# Reading a minibinder's interface with a Bacteroidota nucleotidyltransferase

The target, a Bacteroidota nucleotidyltransferase or one domain of it: MANNTSDSLLTVCKLLQKYQVLYLLVGGTAVALNGYFRLSINDSGELTDKPDIDVWFNPTYENYFKLIGVIEELDYDVSEYKNEKSPNPHSSFFKLKFDEFSLDLIPQIKAPVKFIDAYKRKDTIEIEGISINVIGYPDLILDKQALGRKKDLDDVQQLKNLKNKN

The starting 88-residue minibinder: SALEEAAAALKEALQAIKESGSASAVSEDSLRYIFRLYYNVIYAVREINPDLAPQLEEESQEMEENMSVEEQLDFIEETVKKIEEALQ

Predicted complex (target, then binder):
């Protein structure tokens, strides 16, 4: 039986919490959690077939080295990162593929928003005792608008519709 | 010890920057190397004195967010000195 989307998300977020990484969930997972997750809890809906987890981390050296610990505990080979003498957190993109999910750890989003400012506006939700930090609604809208693909603009309209009804 | 080796490497790298004559001329690659060495020191402290490590990590995050390059280099040098004095 394959793991469901929430099991993979909780596994990742539990490790991020354990290592005290400053992060925000972004992308399609953030759309679901800002609007769809609250609607899902009320009306019951199914998540997508394949979890694709996008994490925006604060690109300081402290968080970069903590993320290497997270990646190692997920059983990924980190020797390349441990051997890098001059790492640049601001340009370090981790695209990790696992049997049950994909995980992207990114140091920046498309919107011109600084991480620490977005972090002050975050939504935090709790699932099974695990705190999950999610990009806030205004910043999610800005990022989707900056990405500008039809799917992204459709997401913006759907999020605005949900916000206006509630 | 891992702490002594990490601190020695960092101090050597900082001294090389001073001998080159300008903190304001530090290349980005050199600064990145200094940060690698600095966090080697910080994480070596975690093994020896886990009560001190959270305070150092919080101060280090604030340094990364709020200081200019020159201020960061000064902070790093002073912090290593404080660590060595506190743990010798």
């Amino acid at each position: 039986m394959a793991n469901n989307t929430s099991d993979s998300l909780l596994t990742v977020c539990k490790l991020l919490q354990k290592y005290q990484v400053l992060y925000l969930l972004v992308g399609g997972t953030a759309v679901a959690l800002n609007g769809y997750f609250r609607l899902s809890i009320n009306d019951s809906g199914e998540l997508t077939d394949k979890p694709d987890i996008d994490v925006w981390f604060n690109p300081t050296y402290e968080n970069y080295f903590k993320l290497i610990g997270v990646i190692e505990e997920l059983d990924y080979d980190v020797s390349e990162y441990k051997n890098e003498k001059s790492p640049n957190p601001h340009s370090s993109f981790f695209k990790l593929k696992f049997d049950e999910f994909s995980l992207d750890l990114i140091p920046q989003i498309k919107a011109p928003v600084k991480f620490i400012d977005a972090y002050k506006r975050k939504d935090t939700i709790e699932i099974e005792g695990i705190s999950i930090n999610v990009i806030g609604y205004p910043d999610l809208i800005l990022d989707k608008q900056a990405l500008g693909r039809k799917k992204d603009l459709d997401d913006v309209q759907q999020l605005k519709n949900l916000k206006n009804k509630n | 010890s891992a702490l002594e080796e990490a601190a020695a490497a960092l101090k050597e790298a900082l001294q090389a920057i001073k001998e080159s004559g300008s903190a304001s001329a530090v290349s980005e690659d050199s600064l990145r190397y200094i940060f690698r060495l600095y966090y080697n020191v910080i994480y070596a402290v975690r093994e020896i004195n886990p009560d001190l490590a959270p305070q150092l990590e919080e101060e280090s995050q604030e340094m990364e967010e709020n200081m200019s390059v020159e201020e960061q280099l000064d902070f790093i040098e002073e912090t290593v000195k404080k660590i060595e004095e506190a743990l010798q």

The site comprised a helical face of the target, including Y61, E62, F65 and K66, and flanking loops, including N58 to T60 and E84 to H90. The binder faced it with helices 2 and 3.

All structures and effects described here are unverified predictions from a structural model. Every mutation was in the binder, and each design was built from and compared with the baseline, the best design up to that point.

## Helix 3 beside target T60, Y61 and E62

For E64D, the predicted binding verdict was strongly unfavorable. Binder E64 had rested against target T60 and Y61 and hydrogen-bonded to the backbone of Y61 and E62. With aspartate, the binder could not be placed reliably. The charge was unchanged, so the shorter side chain probably could not reach that backbone.

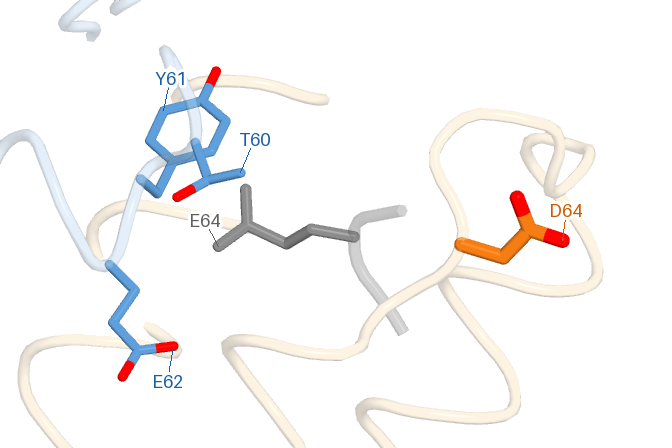
E64D overlaid on the earlier pose beside target T60, Y61 and E62, with the old side chain gray, the new one orange and target residues blue. Each close-up shows one of several predicted models, with close polar atoms joined by dashes; the text follows the consensus of the predictions, so the two can differ.

Compared with the baseline, the binder carrying E64I showed a large loss of predicted affinity. Again no dependable pose emerged. Isoleucine offers nonpolar surface but cannot accept hydrogen bonds, which suggested that touching target T60 and Y61 was not enough.

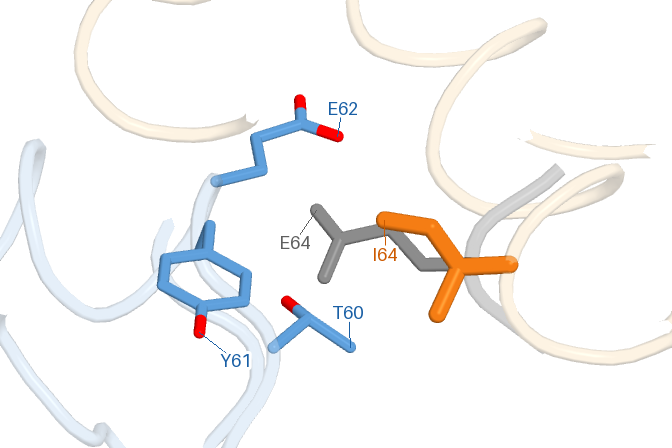
E64I overlaid on the earlier pose beside target T60, Y61 and E62.

## Around target F65 and K66

Relative to the baseline, A7K, Y43F and N66G together seemed to strongly favor complex formation in the model, and all were carried forward. Binder Y43 had touched target F65, while F43 also reached K66, and binder Y39 gained a hydrogen bond to target E62. Binder positions 7 and 66 had no lasting contact. Removing the hydroxyl may have suited a nonpolar patch, but no mutation could be credited individually.

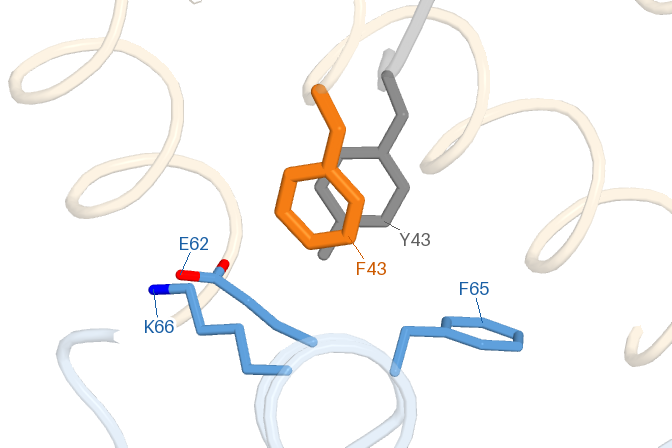
Y43F with target E62, F65 and K66.

The computed verdict on L56D was favorable, and it joined the baseline. This loop position stayed clear of the target. Elsewhere, binder R46 gained a salt bridge to target E62 and binder Q55 hydrogen-bonded to target Q20 and K66, while binder Y39 and Q61 lost hydrogen bonds. The benefit was presumably indirect, perhaps through the loop's shape.

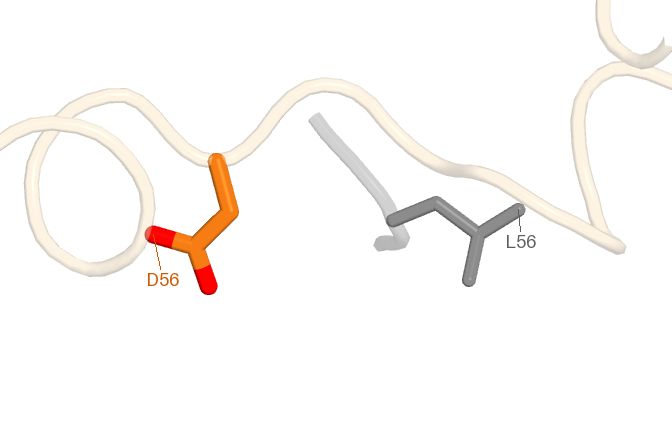
L56D, with the old binder overlaid on the new pose and no target residue near enough to draw.

The binder carrying F43Y, S60L and E65L showed a large drop in modelled affinity. Y43 kept target F65 and hydrogen-bonded to the K66 backbone. The leucines, however, gave up hydrogen bonds from binder S60 to target E62 and from binder E65 to target H90, merely touching E62 and T60 instead. Those polar losses may have mattered, though the mutations were not separated.

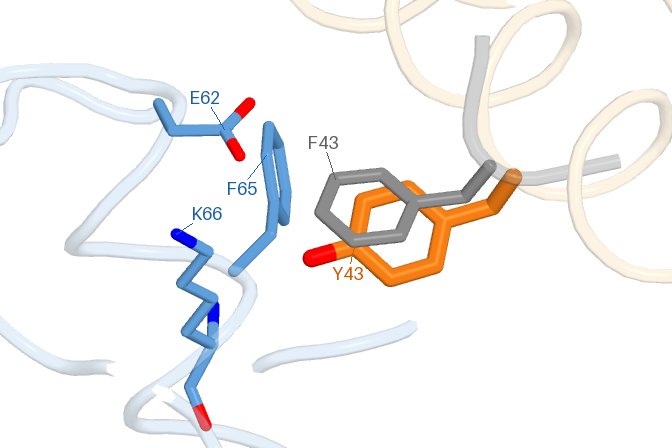
F43Y with target E62, F65 and K66.

## Helix 2, from target K85 to Y61

Y33W seemed to leave predicted complex formation unaffected and was not kept. Both rings lay against target K85, with some reshuffling of neighboring contacts. The larger ring apparently added little against a flexible lysine.

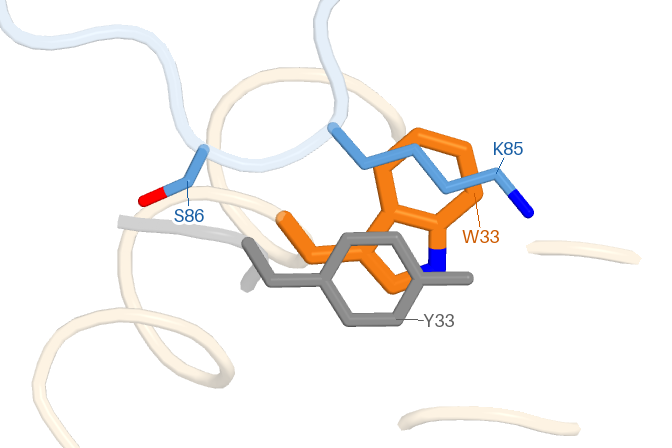
Y33W with target K85 and S86.

For F35W, R36V and E64M together, the predicted verdict was strongly unfavorable. The model found no trustworthy complex. Binder R36 had spanned target F65, K85 and P87 and hydrogen-bonded to the backbone of Y81, K82 and E84, which a short, nonpolar valine cannot do. With binder F35 and E64 also changed, its share of the loss was unknown.

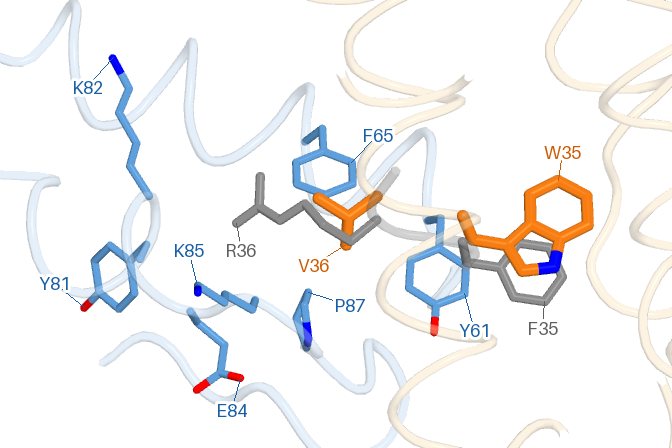
R36V and F35W with target Y61, F65, Y81, K82, E84, K85 and P87.

The binder carrying F35W, R46E and E64K showed a large loss of computed affinity. Its placement was uncertain. Binder E46 would face its former salt-bridge partner, target E62, with the same charge, and K64 could not accept backbone hydrogen bonds. Either, or the bulkier W35, could have contributed.

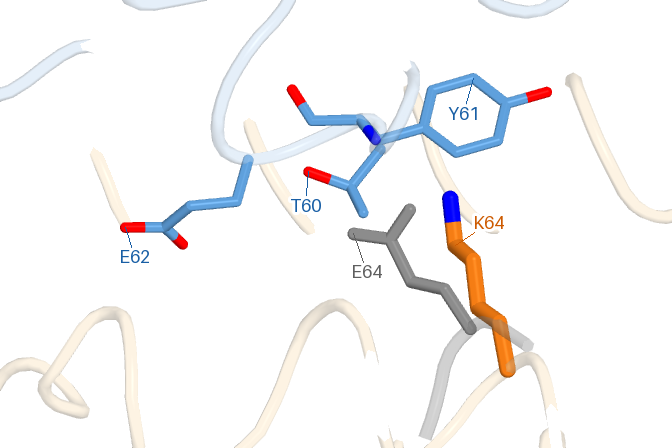
E64K overlaid on the earlier pose beside target T60, Y61 and E62.

Relative to the baseline, F35I seemed to disfavor the modelled complex. Isoleucine still touched target Y61, as phenylalanine had. A flat aromatic ring probably fitted that tyrosine better than a branched chain did.

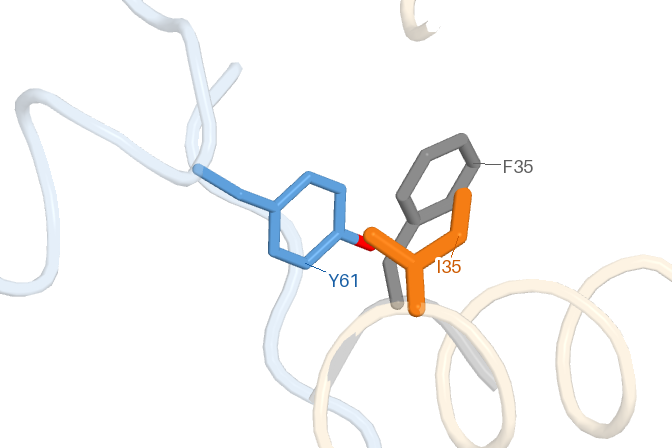
F35I with target Y61.

## Target E62 and the S86 loop

The predicted verdict on S60K was favorable, and it entered the baseline. Binder S60 had hydrogen-bonded to target E62, whereas lysine formed a salt bridge and still lay against it. That pairing plausibly outweighed the nearby positive charge of target K66, which also lost its contacts with binder F43 and Q55.

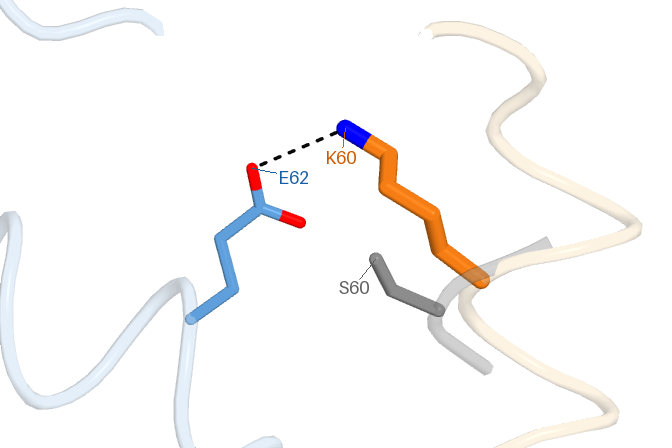
S60K with target E62.

The binder carrying D29E, E70D and F75H showed a large fall in expected affinity. Binder position 29 kept its backbone hydrogen bond to target S86 but no longer nestled against it. Positions 70 and 75, in binder helix 4, made no persistent target contact. These modest contact changes hardly explained the result, and F75H may instead have disturbed the binder's fold.

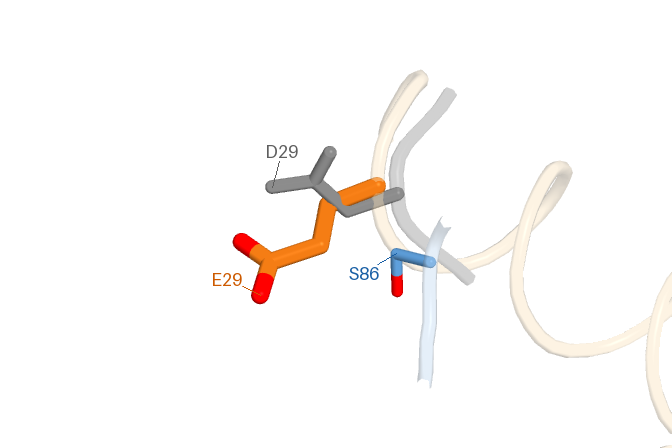
D29E with target S86.

## Around target Y61 and E62

E64M alone seemed to strongly disfavor the predicted complex. Methionine kept none of the glutamate's contacts, and the interface shifted: binder R32 left target Y61, while binder E58 met target L22 and T60. Alongside E64D and E64I, this suggested that the position needed both reach and a good hydrogen-bond acceptor.

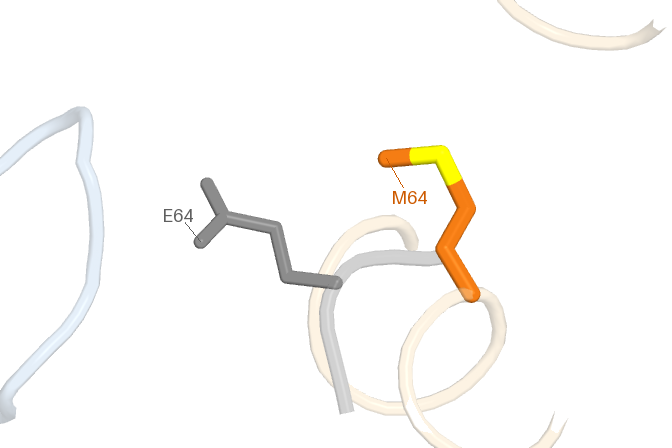
E64M, with the old binder overlaid on the new pose and no target residue near enough to draw.

For R46Q, the computed verdict was neutral, and the baseline stood. Glutamine lost the salt bridge to target E62 but also removed a positive charge near target K66. These effects may have cancelled, particularly with binder K60 already paired to E62.

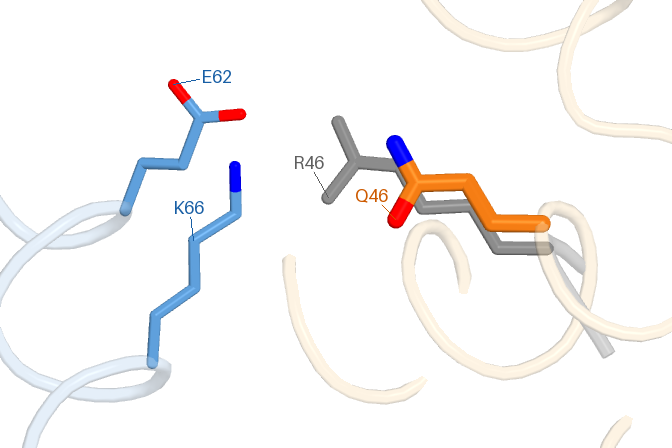
R46Q with target E62 and K66.

Compared with the baseline, the binder carrying F35E showed a large loss of predicted affinity. No credible pose remained. Isoleucine had at least preserved nonpolar contact with target Y61, whereas a charged group was probably costly to bury there.

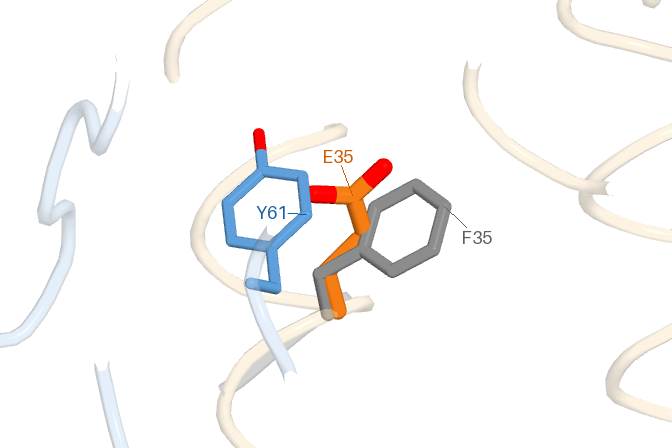
F35E overlaid on the earlier pose beside target Y61.

Y39N seemed to strongly disfavor complex formation in the model. Binder Y39 had stretched across target Y61, E62 and F65, and without it the binder found no settled position. A small, polar asparagine probably could not cover that surface.

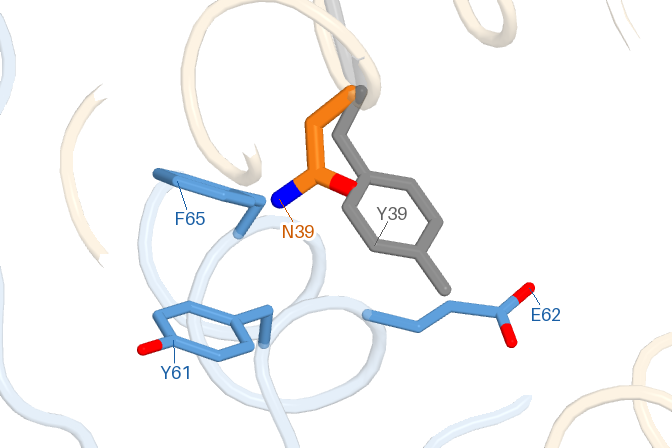
Y39N overlaid on the earlier pose beside target Y61, E62 and F65.

## Behind the contact face and along its rim

The predicted verdict on N40S, F75M and L87A together was strongly unfavorable. None of these positions touched the target consistently, before or after. Binder R32 lost contact with target Y61 and binder K60 no longer rested against target E62, although other contacts formed. Altered packing inside the binder was a possible cause, but the contacts did not settle it.

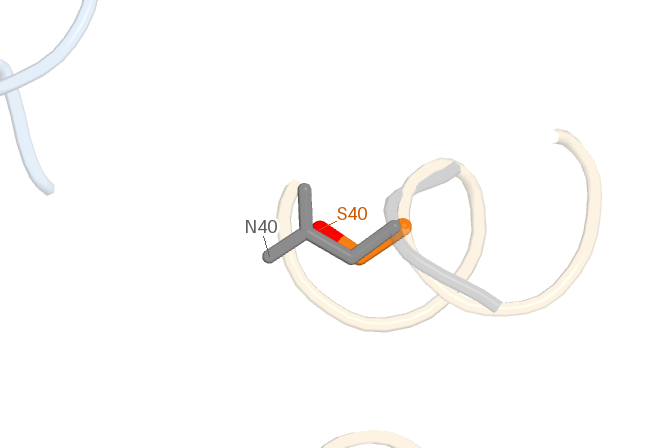
N40S, with no target residue near enough to draw.

The binder carrying F43L, E64R and E65F showed a large decline in modelled affinity. It could not be positioned with confidence. The mutations removed an aromatic partner for target F65, the acceptor for the target Y61 and E62 backbone, and a hydrogen-bond partner for target H90. Given the earlier single mutations, losing binder E64 may have been enough.

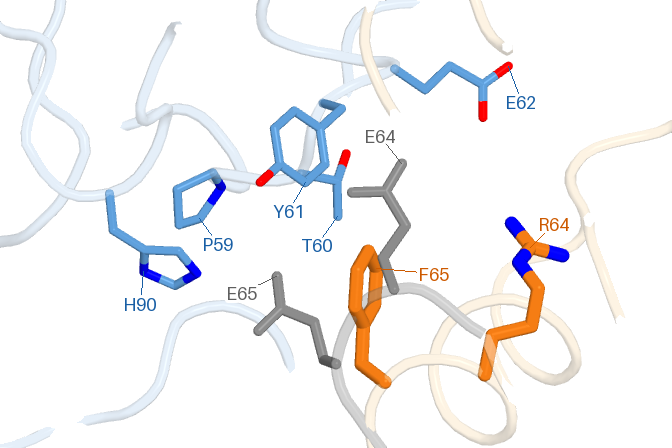
E64R and E65F overlaid on the earlier pose beside target P59, T60, Y61, E62 and H90.

## What the target wants from a binder

The best design carried A7K, Y43F, L56D, S60K and N66G. It had a confidently modelled interface and was predicted to bind far better than the start.

Its sequence: SALEEAKAALKEALQAIKESGSASAVSEDSLRYIFRLYYNVIFAVREINPDLAPQDEEEKQEMEEGMSVEEQLDFIEETVKKIEEALQ

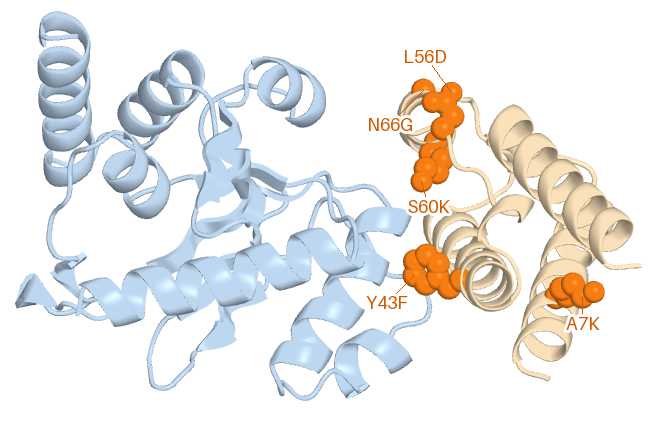
The final complex, with the target pale blue, the binder pale orange and side chains that differ from the start as orange spheres.

The predictions favored glutamate at binder position 64, reaching the backbone of target Y61 and E62, and aromatic rings at binder 35 and 39, covering target Y61 and F65. They also favored lysine at binder 60, opposite target E62, and aspartate at 56, off the interface. Binder F43 against target F65, R36 along the target Y81 to K85 stretch and E65 at target H90 belonged to the best design, but were never tested alone. Binder position 33 tolerated tryptophan, and 46 tolerated glutamine.

The predictions argued against shortening binder E64 or removing its carboxylate, and against trading the rings at 35 and 39 for smaller or charged side chains. They also counselled care with binder helix 4: both designs that altered it fared much worse, although each carried other mutations too.